# Designing a minibinder for a bacterial methylated-DNA--protein-cysteine methyltransferase

A phenylalanine on a β-strand near the N-terminus is the landmark of this site, with loops and a helix close by. It belongs to a bacterial methylated-DNA--protein-cysteine methyltransferase, a DNA repair protein. All structures and binding changes here are computed predictions, not observations.

Target sequence: MMEQLDKGYLFTDIGALEVAGTEHGIMSVTFVENVDTGAACMTSVVQQCITELSQYFGGKRTMFSVLLNPGGTEFRRLVWLALCEIPFGQTKSYRDVAMAIHRPRSAHAVGGAVGHNPIAIIVPCHRVIGSDGALTGYTGGLDRKRWLLEHERRVLAARG

Starting binder, 63 residues: MEETVKLKKYDLKEFAKEAKKIAKKYGFDSSNFPLRQSKDGKLVAYFLDDDNKELKVKLKLEE

Each design mutates the binder and is compared with the parent sequence, the best so far. Mutations carry forward only where stated.

## Design 1

Alanine 16 goes to leucine and phenylalanine 33 to leucine. Both original residues pack against target Phe11, Ala16 from the first helix and Phe33 from the second strand, which also hydrogen-bonds to its backbone. The pair is predicted to be harmful, and no reliable complex emerges. Crowding at 16 or lost aromatic packing at 33 could be responsible.

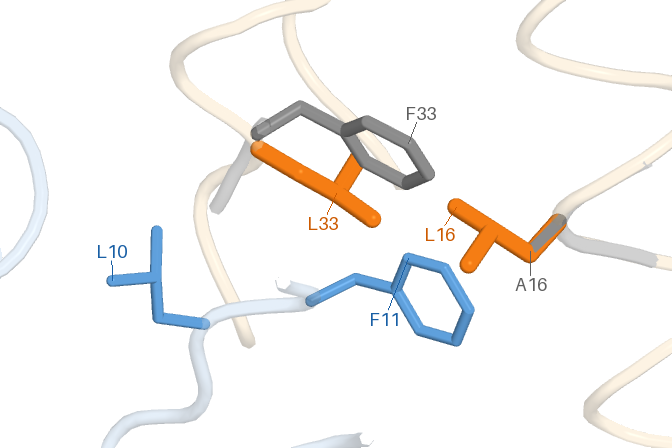
Phenylalanine 33 to leucine and alanine 16 to leucine, overlaid on the parent's pose near target Leu10 and Phe11, with old side chains gray, new ones orange and target residues blue. Only one of the repeated predictions is pictured each time, with dashes for its possible hydrogen bonds; the text follows the consensus of the predictions, so the two can differ.

## Design 2

Asparagine 32 to isoleucine replaces a loop residue hydrogen-bonded to target Ser54, and leucine 43 to tyrosine replaces one touching target Val35. These mutations are predicted to be tolerated, with no clear gain. Ile32 packs on target Ser54 and Phe57, while Tyr43 reaches target Tyr9, Val35 and the Asp36 backbone. The new contacts may simply offset lost ones, including binder Gln37's hold on target Thr37.

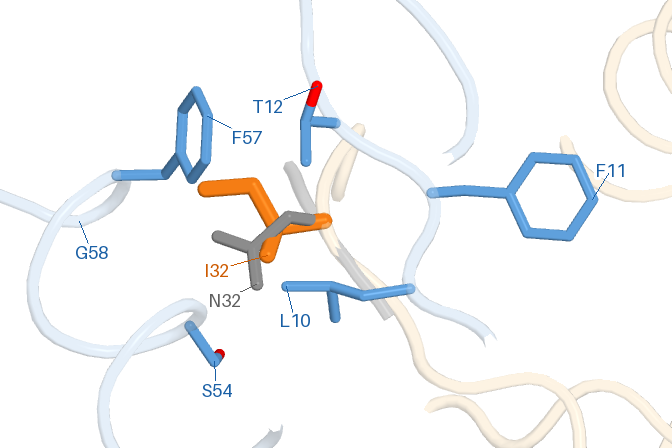
Asparagine 32 to isoleucine, near target Ser54 and Phe57.

## Design 3

Tyrosine 10 and proline 34 both become alanine. Tyr10 lies against target Asn34 and hydrogen-bonds to the Val35 backbone, while Pro34 grazes target Tyr9, Leu10 and Ile50. The result is predicted to be damaging, leaving the binder's placement uncertain. Losing the tyrosine's contacts or the proline's rigidity might explain it.

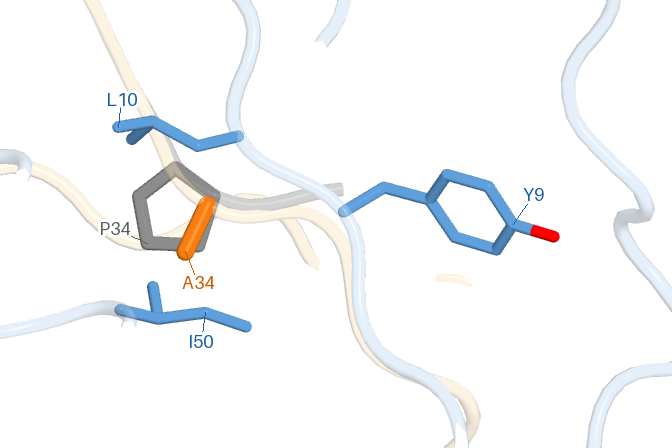
Proline 34 to alanine, near target Tyr9, Leu10 and Ile50.

## Design 4

Two loop neighbours change, serine 31 to proline and asparagine 32 to alanine. Ser31 only brushes target Asp13, and Asn32 hydrogen-bonds to target Ser54. Together they are predicted to be advantageous, and this becomes the parent sequence. Pro31 rests on target Gly58, and Ala32 nestles among target Leu10, Thr12 and Phe57. A stiffer, less polar loop probably suits this largely nonpolar patch.

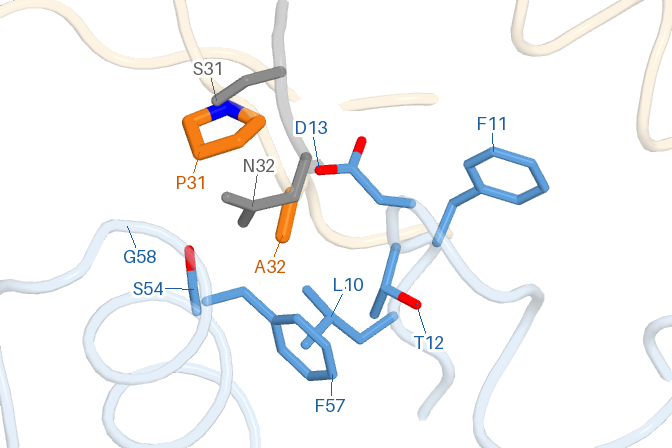
Serine 31 to proline and asparagine 32 to alanine, near target Leu10, Thr12, Phe57 and Gly58.

## Design 5

Alanine 16 goes to arginine and leucine 35 to threonine. Both originals touch target Phe11, and Leu35 also pairs with the backbone of target Tyr9. This is predicted to be very harmful, with no dependable binding mode. Both replacements bring polar groups to what appears to be a hydrophobic contact.

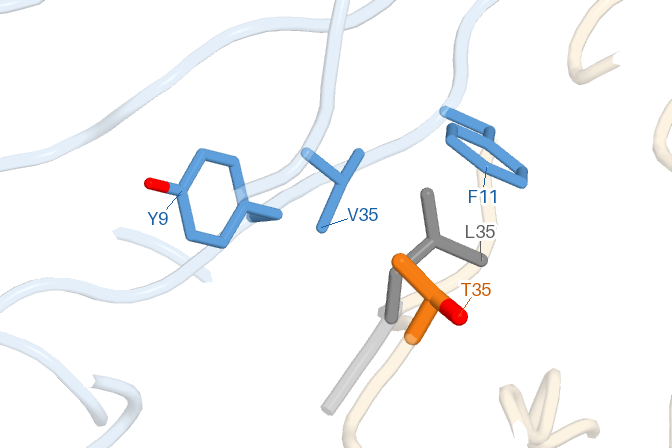
Leucine 35 to threonine, near target Tyr9, Phe11 and Val35.

## Design 6

Alanine 16 to glutamine, beside target Phe11, accompanies glutamine 37 to arginine. Gln37 hydrogen-bonds to the backbone of target Thr37, Gly38 and Ala39. The combination is predicted to be severely damaging, and the docking is unresolved. Position 16 may lack room, or arginine may fit the target loop poorly.

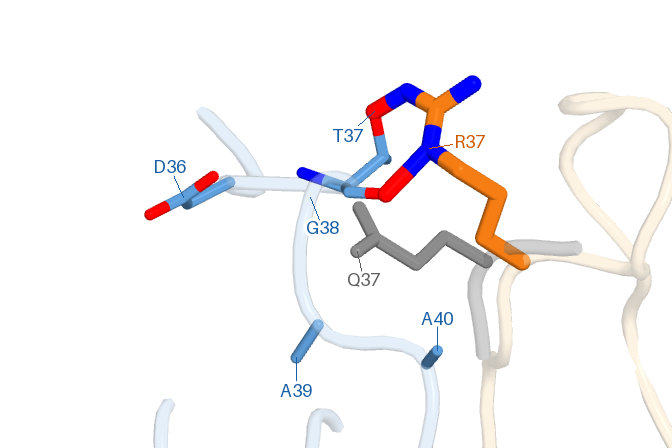
Glutamine 37 to arginine, near target Thr37, Gly38 and Ala39.

## Design 7

The mutations are phenylalanine 33 to lysine and leucine 35 to alanine, at the strand positions that pair with target Phe11 and Tyr9. Their effect is predicted to be strongly harmful. No credible complex forms, plausibly because both hydrophobic side chains covering target Phe11 from this strand are gone.

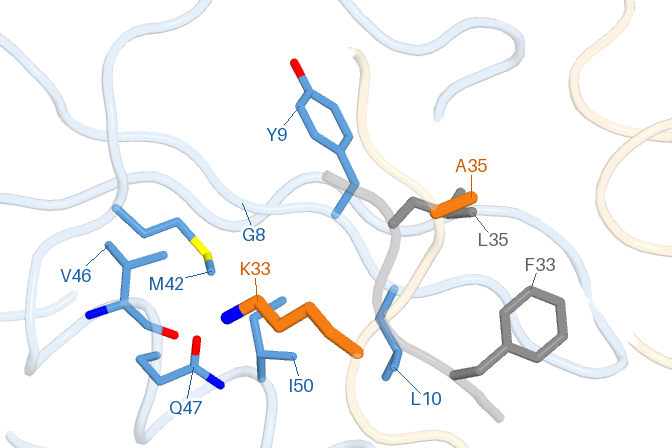
Phenylalanine 33 to lysine and leucine 35 to alanine, overlaid on the parent's pose near target Tyr9, Leu10 and Ile50.

## Design 8

Alanine 32, tucked against target Leu10, Thr12 and Phe57, becomes tyrosine. Glycine 41, in the third strand without steady target contact, becomes serine. The design is predicted to be highly damaging and has no settled pose. Tyrosine may overfill a recess that accepts isoleucine, though losing the glycine could also strain the fold.

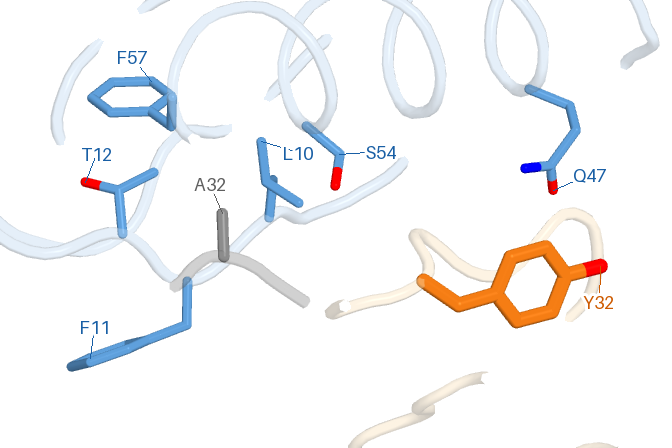
Alanine 32 to tyrosine, overlaid on the parent's pose near target Leu10, Thr12 and Phe57.

## Design 9

Proline 31 to glutamine alters the residue on target Gly58, and leucine 35 to tyrosine alters one on target Phe11. This pairing is predicted to be harmful, with the binding geometry in doubt. A looser loop and an oversized ring are both possible causes.

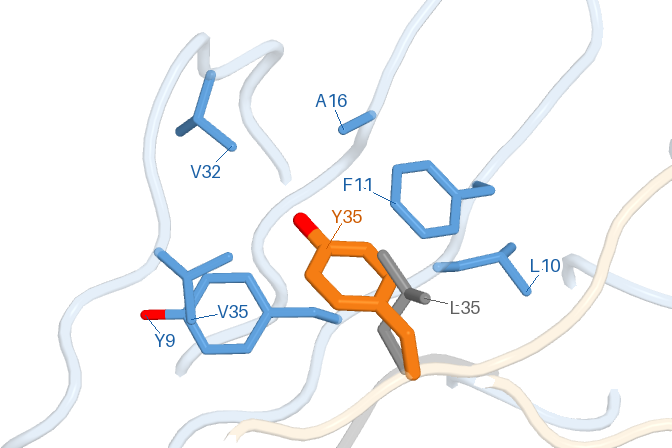
Leucine 35 to tyrosine, near target Tyr9, Phe11 and Val35.

## Design 10

Proline 31 reverts to serine, and proline 34 goes to leucine. The prolines touch target Gly58 and Ile50, respectively. Replacing them is predicted to be very damaging, and the binder finds no clear position. Their rings may hold the loop and strand in shape for pairing.

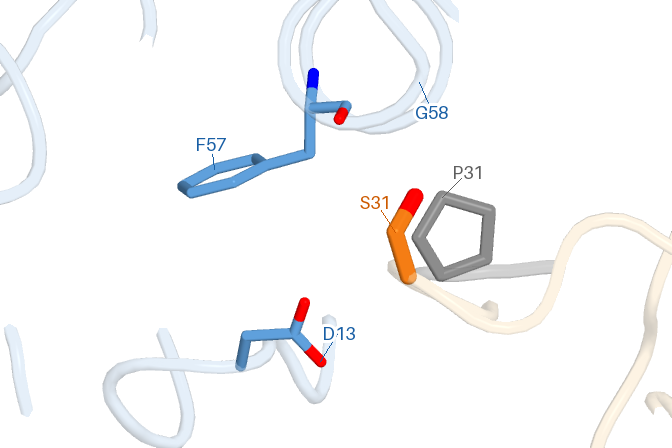
Proline 31 to serine, near target Asp13, Phe57 and Gly58.

## Design 11

Phenylalanine 33 to leucine and leucine 35 to phenylalanine swap the strand's side chains on target Phe11. The exchange is predicted to be severely harmful, yielding no trustworthy structure. Composition is unchanged, so the location of each shape seems to matter beyond hydrophobicity alone.

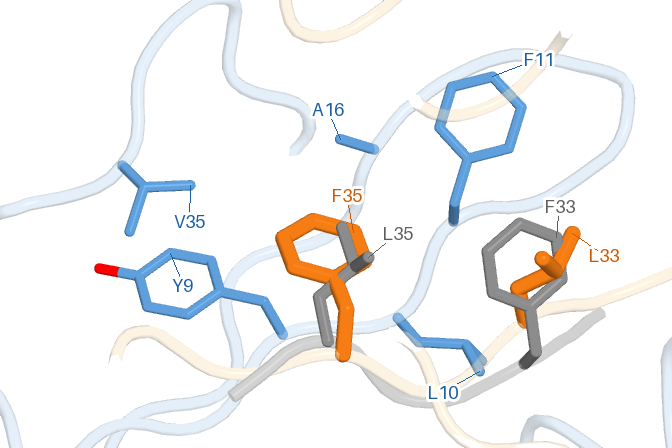
Phenylalanine 33 to leucine and leucine 35 to phenylalanine, near target Tyr9, Phe11 and Val35.

## Design 12

Alanine 32 becomes glycine and phenylalanine 33 becomes methionine. Ala32 contacts target Leu10, Thr12 and Phe57, and Phe33 contacts target Phe11. These are predicted to be strongly damaging, with no firm docking. Both trade a well-defined shape for flexibility, which may weaken the packing.

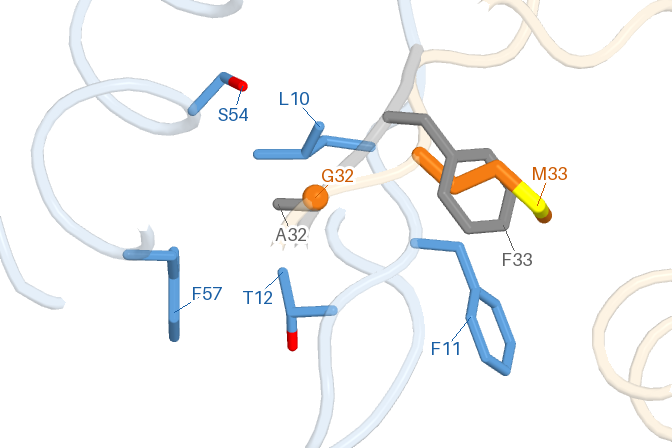
Alanine 32 to glycine and phenylalanine 33 to methionine, near target Leu10, Phe11 and Phe57.

## Design 13

Tyrosine 10 to alanine and proline 34 to alanine recur, now in the parent from Design 4. Here Tyr10 only skims target Asn34 and Val35, while Pro34 packs on target Ile50. The pair is predicted to be very harmful, again without a reliable pose. The tyrosine's faint contacts make the proline the likelier cause, but this is not isolated.

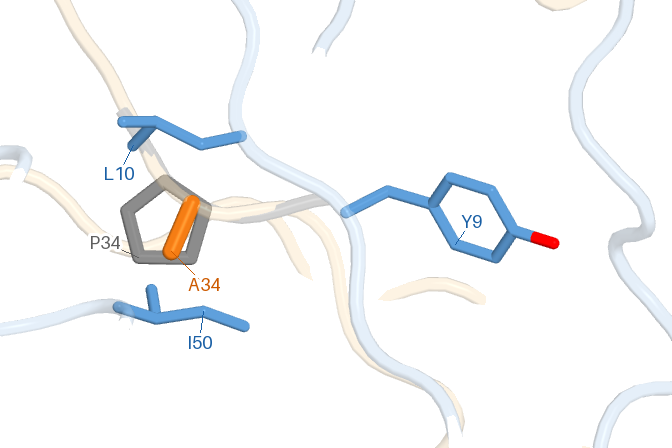
Proline 34 to alanine, beside target Tyr9, Leu10 and Ile50.

## Design 14

Lysine 13, in the first helix with no steady target contact, becomes tyrosine. Arginine 36, which touches target Met42 and hydrogen-bonds to target Gln47, becomes leucine. The outcome is predicted to be highly advantageous, making this the parent sequence. Tyr13 packs on target Phe11 and Gly15, whereas Leu36 merely grazes target Thr37 and Met42. Extra aromatic cover for Phe11 may outweigh the contacts lost at target Gln47, Val35 and Gly38, though either mutation could contribute.

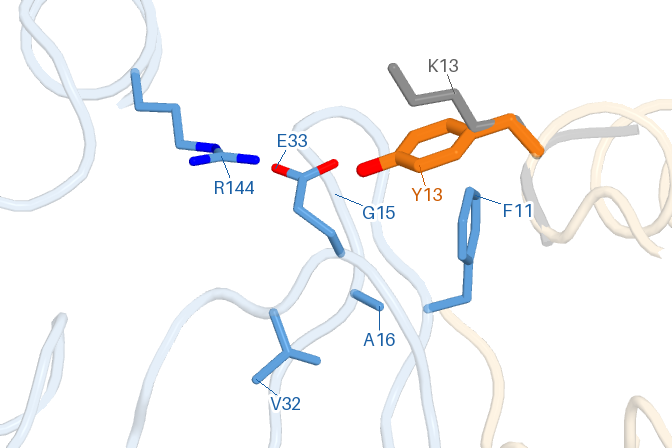
Lysine 13 to tyrosine, near target Phe11 and Gly15.

## Design 15

Leucine 12 to methionine changes a helix residue on target Phe11, and aspartate 51 to lysine changes a loop residue with no steady target contact. This is predicted to be severely damaging. Met12 lies instead against target Ala16, Glu33, Asn34 and Val35, binder Tyr13 gains backbone hydrogen bonds, and Lys51 still makes no lasting contact. The added contacts do not explain the decline, but leaving Phe11 or reversing a charge might.

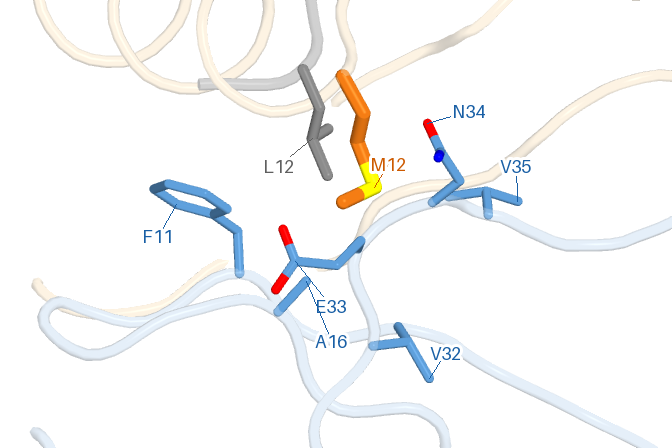
Leucine 12 to methionine, near target Phe11, Ala16, Glu33 and Val35.

## Design 16

Lysine 20 goes to arginine and leucine 43 to tryptophan. Lys20 forms a salt bridge from the first helix to target Asp13, and Leu43 lightly touches target Val35 and Thr37. Jointly they are predicted to be very harmful, and the complex is poorly defined. Arginine keeps the charge, so altered shape at either position is a possible cause.

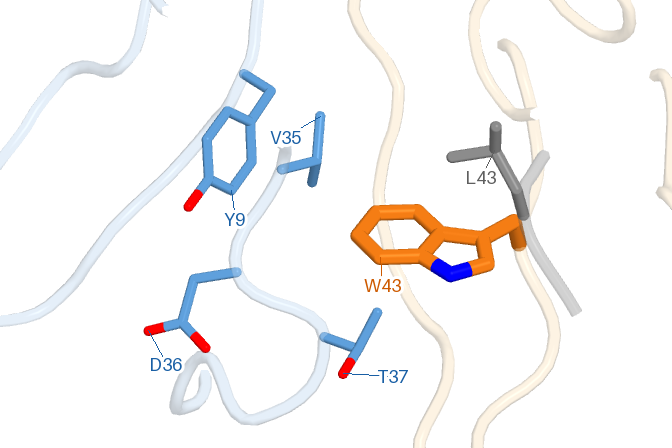
Leucine 43 to tryptophan, near target Tyr9, Val35 and Thr37.

## Design 17

Leucine 35, packed on target Phe11 and Val35, becomes valine, alongside leucine 43 to tryptophan at the interface's fringe. The design is predicted to be highly damaging. The valine keeps the strand pairing and Phe11 contact but misses target Val35, and Trp43 meets target Tyr9. Despite some gains elsewhere, binder Tyr13, Pro31 and Gln37 lose contacts, suggesting a shifted fit.

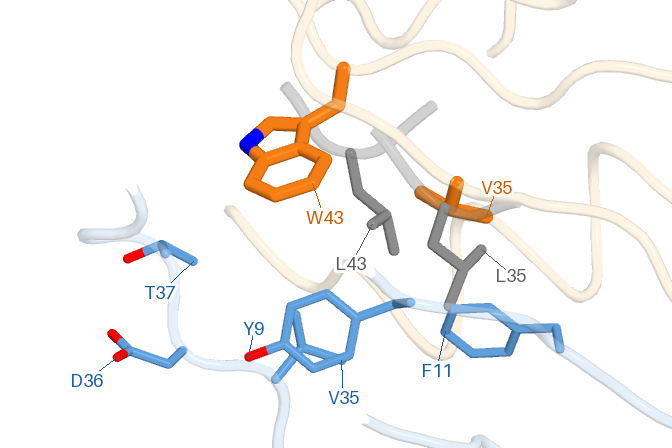
Leucine 35 to valine and leucine 43 to tryptophan, near target Tyr9, Phe11 and Val35.

## Design 18

Lysine 20 to arginine, at the bridge to target Asp13, is combined with leucine 35 to valine, beside target Phe11 and Val35. These too are predicted to be strongly harmful. The salt bridge survives, but position 35 again falls short of target Val35, and binder Tyr13 leaves target Gly15. The repeated pattern hints that leucine's reach matters.

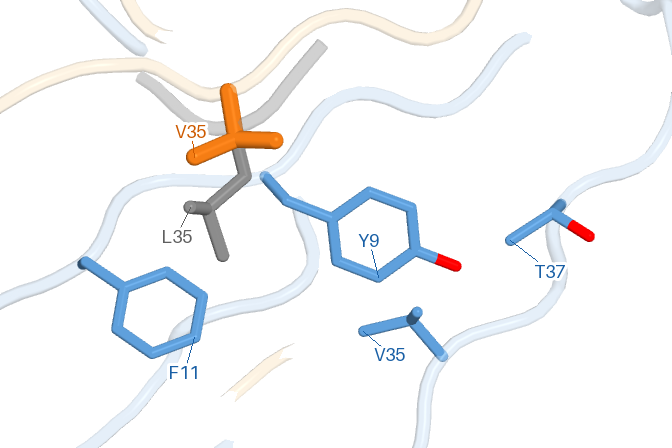
Leucine 35 to valine, near target Tyr9, Phe11 and Val35.

## Design 19

Lysine 20 to arginine accompanies proline 34 to alanine, altering the residues that meet target Asp13 and Ile50. The change is predicted to be very damaging, with no convincing pose. Every design lacking Pro34 declines, but so does every design with Arg20, so the cause remains open.

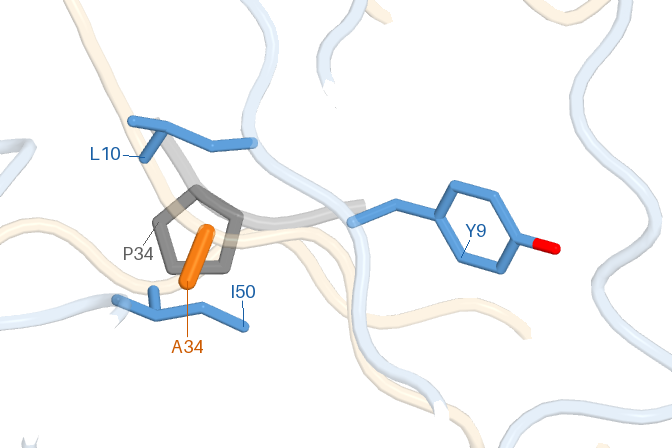
Proline 34 to alanine, against target Tyr9, Leu10 and Ile50.

## What the target wants from a binder

Design 14 is the best overall, with a confidently modelled interface and predicted binding far better than the starting binder's. It carries serine 31 to proline, asparagine 32 to alanine, lysine 13 to tyrosine and arginine 36 to leucine.

Final sequence: MEETVKLKKYDLYEFAKEAKKIAKKYGFDSPAFPLLQSKDGKLVAYFLDDDNKELKVKLKLEE

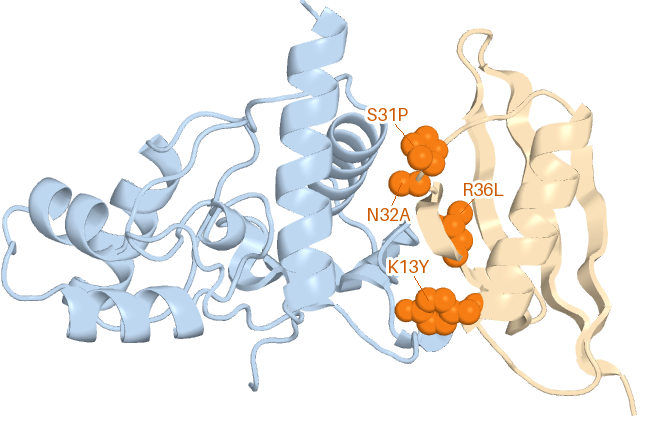
The final complex, with the target pale blue, the binder pale orange and side chains differing from the start as orange spheres.

The predictions favor a binder strand that pairs, through positions 33 and 35, with the backbone of target Phe11 and Tyr9. Around Phe11 they favor closely fitted, mostly hydrophobic side chains: binder Leu12, Tyr13, a small Ala16, an aromatic Phe33, and Leu35, which also reaches target Val35.

Nearby, they favor rigid prolines at binder positions 31 and 34, against target Gly58 and Ile50, and a compact nonpolar residue at 32 facing target Leu10, Thr12 and Phe57. At the edges, binder Lys20 pairs with target Asp13 and binder Gln37 rests on target Thr37.

The predictions argue against enlarging position 16, replacing Phe33, Leu35 or either proline, and placing tyrosine or glycine at 32, arginine at 20 or tryptophan at 43. Because every mutation comes with a partner, these preferences at single positions remain inferences.